Minibinder optimization against an Ascorbate-specific PTS system EIIA component

The target was the Ascorbate-specific PTS system EIIA component from Anaerolineae; the sequence used may be one domain of it.

Target sequence: MKLDELLIPDAIQAKLDLSTIDQTIQKAGELLVAAGAVEQRYIQGMKNTLKMVGPYFVIAPGIALLHARPEDGVIKSSLALVTLKRPIPFGHSTNDPVDLVFALAATDKNSHVEALAELAGYLSEEEFLQLLRGSGDTSSLKESIHFYIGKRK

Starting binder, an 81-residue minibinder: PSPAARRRQARELERIAERMARRLRRRYPPTTRRQRRRLARALRIAAGFVPQLAVMFYGAGPELLRALERLLERVFVARYE

Here is the predicted structure of the unmutated complex.
Amino acid sequence: MKLDELLIPDAIQAKLDLSTIDQTIQKAGELLVAAGAVEQRYIQGMKNTLKMVGPYFVIAPGIALLHARPEDGVIKSSLALVTLKRPIPFGHSTNDPVDLVFALAATDKNSHVEALAELAGYLSEEEFLQLLRGSGDTSSLKESIHFYIGKRK
Amino acid sequence: PSPAARRRQARELERIAERMARRLRRRYPPTTRRQRRRLARALRIAAGFVPQLAVMFYGAGPELLRALERLLERVFVARYE
């Protein structure tokens, strides 16, 4: 499944003024719920997964990936993106603080792996990261992502 | 299962991932400096997913290893462009 199919426009929000990890998980999960991608219980699923993974959900400098298991109430494979106005320390020794937060839902373990592989390609591109960090509002962020995905194809 | 057991599994999985990556590099060798640099960045991102895969596939060891190999292979193939 390609990034433009995973990334739900209504689940993208830029430069949110959040203060804590919990607020960030809650907000990212609420975007997925409102988009019809996950059931409400997925939010607690992500919080539980964070407890088990610890700081390792911060996967690269400034980047966190939130997820839970398909069994935690995924309706359709989807990705939410929240960028933070003020970076938040998430507890990772070298990758903190976090300003880019992805929340992934996948309908099955295979779809989850495919989504991770797709995401790894984009996150390895410095131009993409600069675009995410440079977009100051939700409309600009959505437009820039859409244009970048089209150009990369 | 304990948090310590999960961390031990994650470290073991990382060692396995390194061996898989060496095998995949022989099968899908990067041929340009750009490809080598892009692959290195993508592998660092993929390595960040390993602890999360260990949690997601808890109790499904053979399935976990297949998932890890599939993730890494997609990373190697994606640089094919």

Every structure and every binding effect described here was computed, and none was measured in an experiment.

Step 1 was the mutation Q52A, on the binder's helix 2, and it left predicted affinity about where it was. In the starting design, Q52 made an H-bond to the backbone of the target's L65 and lay against L65 and H67. A52 kept only the contact with H67. Around it, the binder's M56 exchanged its contact with the target's H112 for contacts with H67, L104 and A106, while L53 and V55 let go of L116 and M52. The new M56 contacts may have made up for the lost H-bond. The starting design remained the current lead.

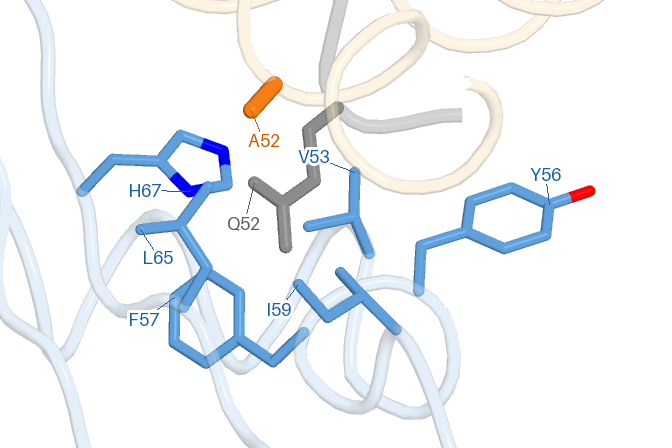
Close-up of Q52A, with the old side chain in gray, the new one in orange and the target's residues, including L65 and H67, in blue. Each close-up shows one of several predicted models, with close polar atoms joined by dashes; the text counts only contacts that most of the models share.

Step 2 was V75K, on helix 3 of the binder, and the modelled interface deteriorated sharply. V75 had made only slight contact with the target's A120. K75 formed a salt bridge with the target's E114, yet the whole binder settled into a shifted pose. There Q52 made its H-bond to the backbone of Y56 instead of L65, and V55 and M56 lost their contacts with M52 and H112. A likely reading is that a long, charged side chain did not suit this spot, and that one salt bridge could not pay for the disturbance. The mutation was not carried forward.

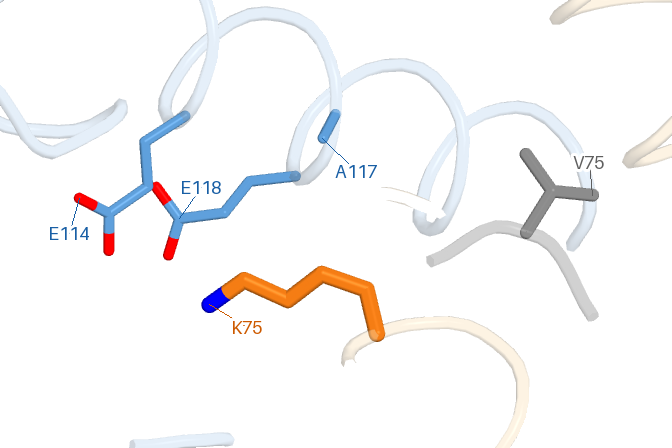
Close-up of V75K, with the old binder laid onto the new pose and the target's E114, A117 and E118 drawn.

Step 3 was R74L, also on helix 3, and computed binding went up. R74 had formed a salt bridge with the target's E114 and rested on A117. L74 gave up the salt bridge but stayed in contact with both residues, now through a purely hydrophobic side chain. The probable reason is that a greasy residue suited the surface around A117 better than a charged one, by enough to outweigh the lost charge pairing. The design with L74 became the current lead, and the next steps were built on it.

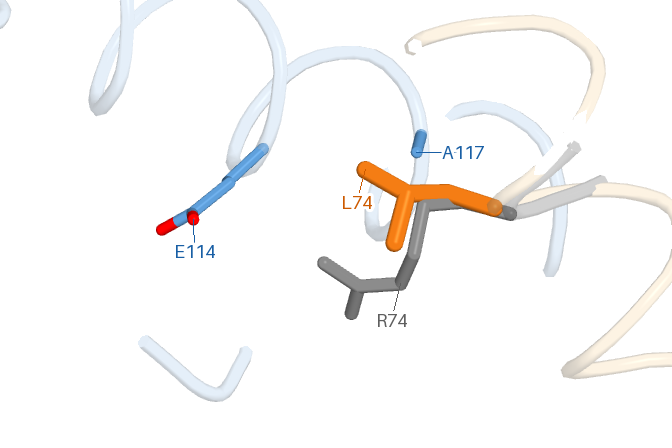
Close-up of R74L, with the target's E114 and A117 drawn.

Step 4 was M56Q, in the loop after helix 2, and predicted affinity fell. In the current lead, M56 touched the target's K109 and H112. Q56 kept H112, lost K109 and picked up no new partner. Glutamine is polar and uncharged, so it probably gave up some of methionine's hydrophobic contact without gaining an H-bond or a salt bridge in return. The lead kept M56.

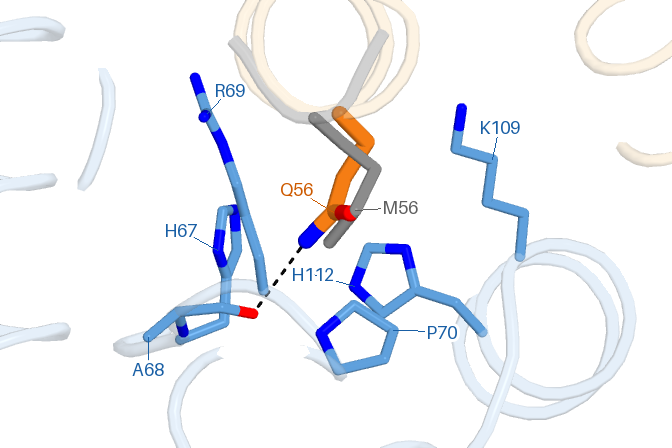
Close-up of M56Q, with target residues including R69, P70, K109 and H112 drawn.

Step 5 was Q52H, back on helix 2, and it made no real difference to computed binding. In the lead, Q52 lay against the target's V53, L65 and H67, with H-bonds to the side chain of H67 and the backbone of L65. H52 moved to a different set of partners: it touched H67 and L104 and formed an H-bond to H112. Nearby, F49 gained L119 and V55 gained H67 and R69, while L53 lost L116 and V55 lost M52 and V53. Histidine can also form H-bonds, so one polar arrangement seems to have replaced another at little net cost. The lead stayed as it was.

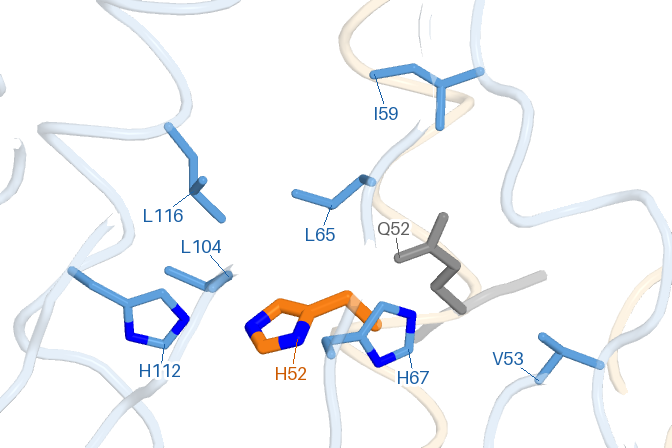
Close-up of Q52H, with target residues including L65, H67, L104 and H112 drawn.

Step 6 was L24R, on helix 1, and the modelled interface became far worse. Neither L24 nor R24 held any steady contact with the target, so the interface contacts do not explain the drop. One possibility is that L24 packed against the binder's own helices, where a charged arginine would fit poorly, but the contacts cannot confirm it. The mutation was dropped.

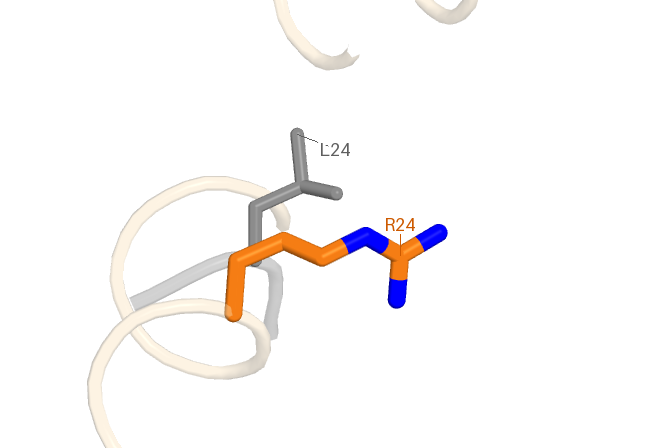
Close-up of L24R, with the old binder laid onto the new pose and no target residue close enough to be drawn.

Step 7 was R6Q, near the start of helix 1, and predicted affinity hardly changed. R6 had only grazed the target's M52, whereas Q6 rested against it more fully. Elsewhere, F49 gained L119, and Q52 gained F57 and an H-bond to the backbone of Y56 but lost V53. L53 and V55 lost L116 and M52. The position lay at the margin of the interface, which probably explains why swapping a charged side chain for a neutral one mattered so little. R6 was retained.

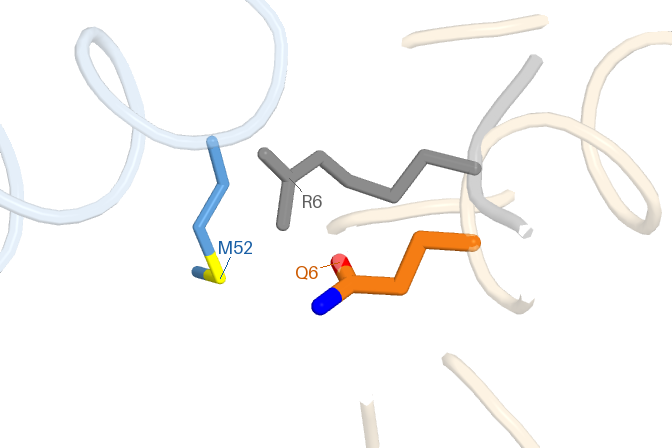
Close-up of R6Q, with the old binder laid onto the new pose and the target's M52 drawn.

Step 8 was I45F, on helix 2, and computed binding dropped heavily. I45 sat against the target's A120, L123 and S124. F45 kept all three and added A60 and I63, so the list of direct contacts grew while the prediction got much worse. Q52 lost V53 and L53 lost L116, which seems too little to account for the whole drop. The larger aromatic ring may simply have been too big for the space, though the contacts alone do not show this. I45 stayed in the lead.

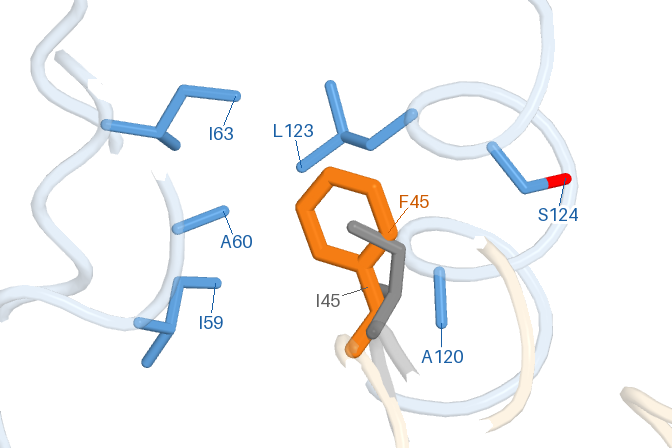
Close-up of I45F, with target residues including A60, I63, A120 and L123 drawn.

Step 9 was F49V, one helical turn further along helix 2, and the modelled interface got worse. F49 reached four target residues: I59, L65, L116 and A120. V49 held on to I59 and L116 only. Both side chains are hydrophobic, so the likely difference is size: valine was too small to cover the same patch. The lead kept F49.

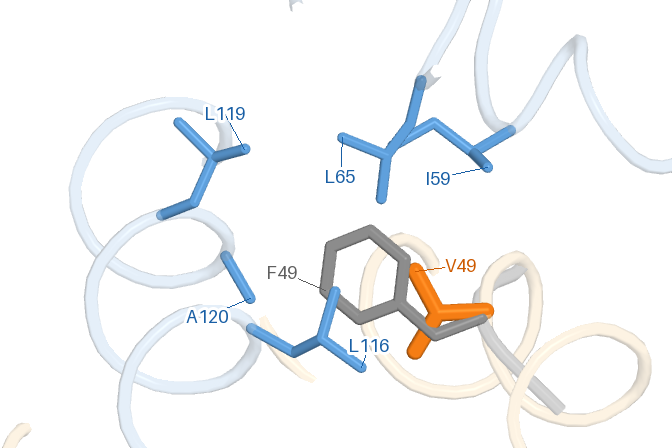
Close-up of F49V, with the target's I59, L65, L116, L119 and A120 drawn.

Step 10 was A10F, on helix 1, and predicted affinity rose. A10 had made no steady contact with the target, while F10 lay against the target's Y56. The gain probably came from placing a large aromatic side chain beside another aromatic residue, where alanine had been too short to reach. The current lead now carried both L74 and F10.

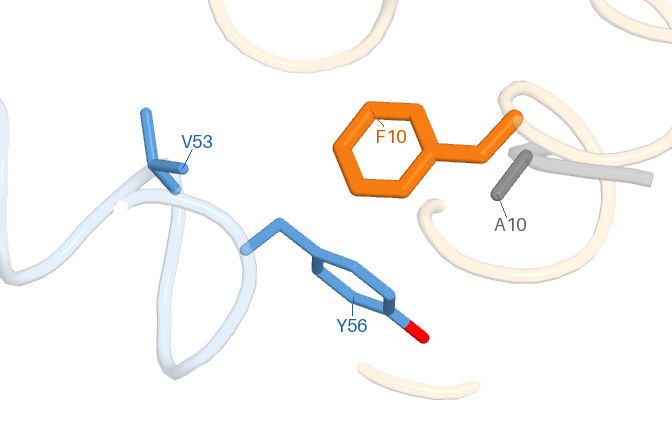
Close-up of A10F, with the target's V53 and Y56 drawn.

Step 11 was Q52H again, this time in the lead with F10, and computed binding was once more about level. Q52 had touched the target's V53, L65 and H67 and made an H-bond to the backbone of L65. H52 turned to H67, L104 and H112, with an H-bond to H112, much as it had before. R6, F10 and I45 gained M52, V53 and S124, while L53, V55 and M56 lost L116, V53 and H112. As in the earlier background, the new polar contacts appear to have roughly balanced the old ones. Q52 stayed.

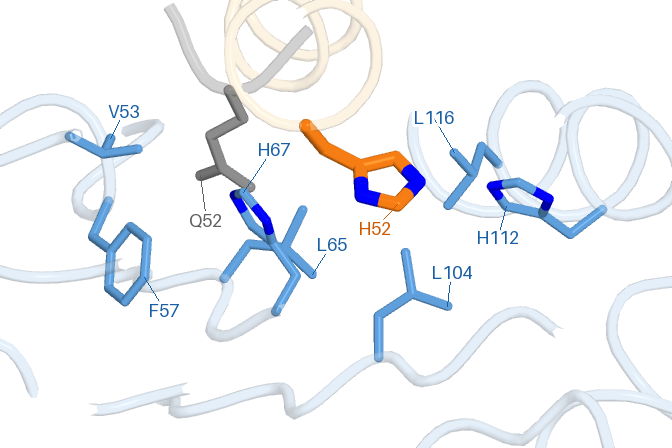
Close-up of Q52H in the background with F10, with target residues including L65, H67, L104 and H112 drawn.

Step 12 was F49M, on helix 2, and predicted affinity was essentially unchanged. M49 kept every target contact of F49, namely I59, L65, L116 and A120, and added L119. Y58 of the binder also gained contact with the target's R69, including an H-bond, M56 gained contact with R69, and Q52 lost V53. Methionine is long and hydrophobic, so it could probably cover the same patch without an aromatic ring. The lead still kept F49.

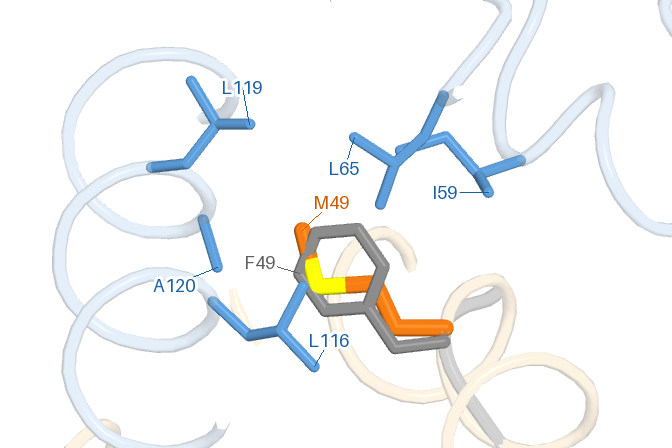
Close-up of F49M, with the target's I59, L65, L116, L119 and A120 drawn.

Step 13 was L71R, on helix 3, and the modelled interface deteriorated badly. L71 had packed against the target's L116 and A117. R71 lost L116 and made only faint contact with V113, E114 and A117, and the binder shifted in its pose. Q52 lost V53 and its H-bond to the backbone of L65, turning to the backbone of Y56 instead. The likely cause is a charged side chain put where the target offered a hydrophobic surface. L71 was kept.

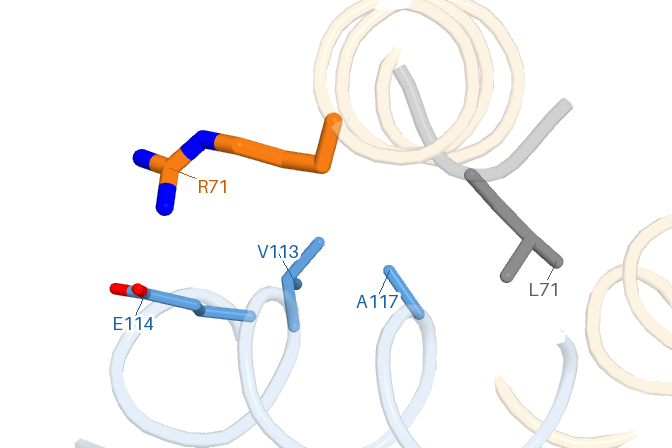
Close-up of L71R, with the old binder laid onto the new pose and the target's V113, E114 and A117 drawn.

Step 14 was Q52R, on helix 2, and computed binding went down by a large margin. R52 still touched the target's L65 and H67, but it lost V53, and its H-bond went to the backbone of Y56 rather than L65. The binder's E63 gained a salt bridge with the target's K109, while L53, V55 and M56 lost L116, V53 and K109. Alanine and histidine had both been tolerated here, so arginine's positive charge and length are the probable problem. The mutation was not kept.

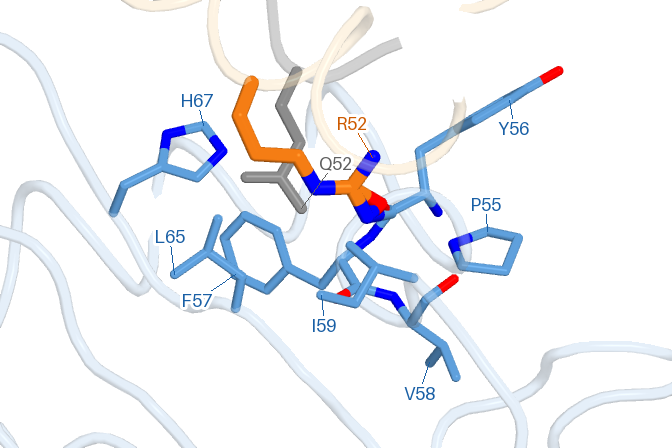
Close-up of Q52R, with target residues including Y56, L65 and H67 drawn.

Step 15 was V55E, at the end of helix 2, and predicted affinity stayed roughly the same. V55 had rested on the target's M52 and V53. E55 left both and turned to H67 and R69, forming a salt bridge with R69. P3, F10 and I45 gained M52, V53 and S124, but Q52 lost V53, L65 and its H-bond to the backbone of L65. The new pairing of opposite charges probably offset what was lost. V55 remained in the lead.

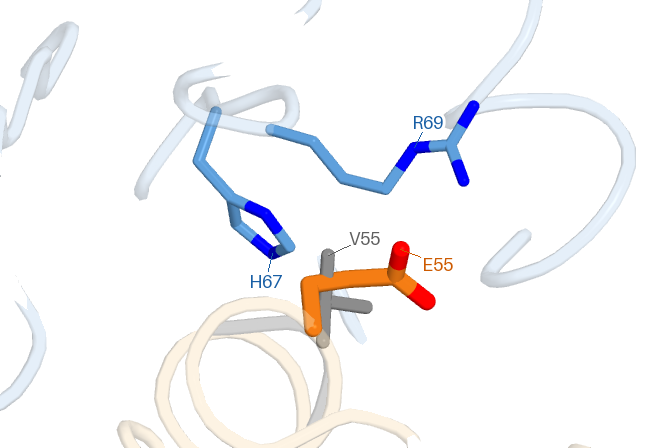
Close-up of V55E, with the old binder laid onto the new pose and the target's H67 and R69 drawn.

Step 16 was M56K, in the loop after helix 2, and the modelled interface improved. M56 had touched the target's K109 and H112. K56 left them for P70 and D108, forming a salt bridge with D108 and an H-bond to its backbone. P3, F10 and I45 gained M52, V53 and S124, while Q52 lost V53, L65 and its H-bond to the backbone of L65. The most likely reason for the gain is the pairing of lysine's positive charge with the negative charge of D108. The mutation was carried forward.

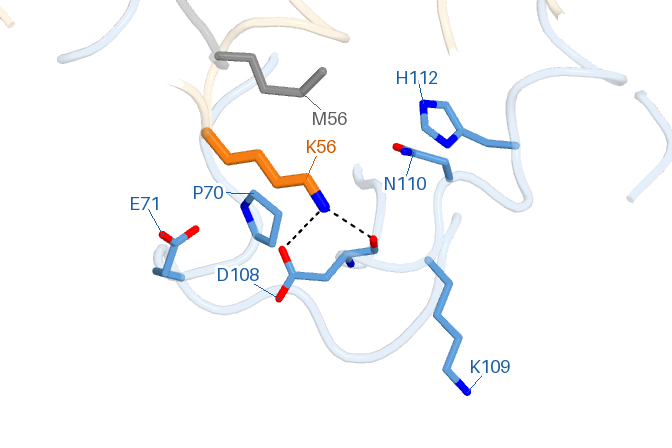
Close-up of M56K, with target residues including P70, D108, K109 and H112 drawn.

The best design overall was therefore the start with R74L, A10F and M56K, and its predicted affinity was far higher than that of the starting design.

Final binder: PSPAARRRQFRELERIAERMARRLRRRYPPTTRRQRRRLARALRIAAGFVPQLAVKFYGAGPELLRALERLLELVFVARYE

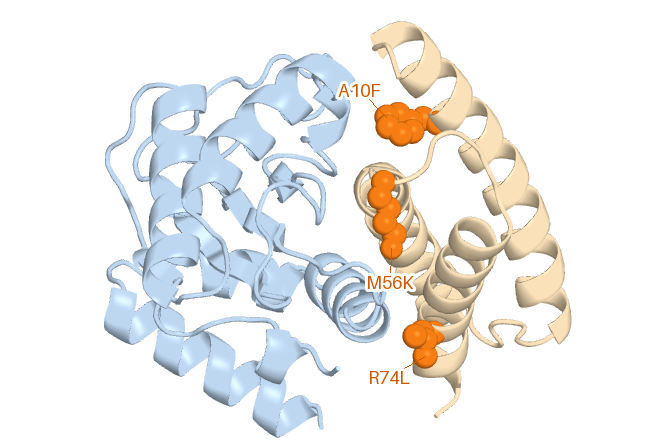
The whole final complex, with the target in pale blue, the binder in pale orange and the side chains that differ from the start as orange spheres.

Taken together, the predictions favored a binder that set a mostly hydrophobic face against this target and placed charge only where a partner was waiting. On helix 3, positions 71 and 74 wanted leucine against the target's L116, A117 and E114. Position 75, close by, did best with its small valine. Lysine at 75 and arginine at 71 were both strongly unfavorable, and a salt bridge with E114 did not rescue the lysine.

On helix 2, position 49 needed a long or large hydrophobic side chain to cover the target's I59, L65, L116 and A120: phenylalanine and methionine were about equal, and valine fell short. Position 45 favored isoleucine near A120, L123 and S124, with phenylalanine much worse. Position 52, near H67, accepted glutamine, histidine or alanine, but not arginine. Position 55 took valine or glutamate about equally well.

At the edges, a phenylalanine at position 10 reached the target's Y56, and a lysine at position 56 paired with D108, where glutamine had been worse than methionine. Position 6 mattered little. Position 24 was best left as leucine, although it touched nothing on the target and the reason remains uncertain. The main things to avoid were charges within the hydrophobic face and the assumption that more contacts always meant better predicted binding.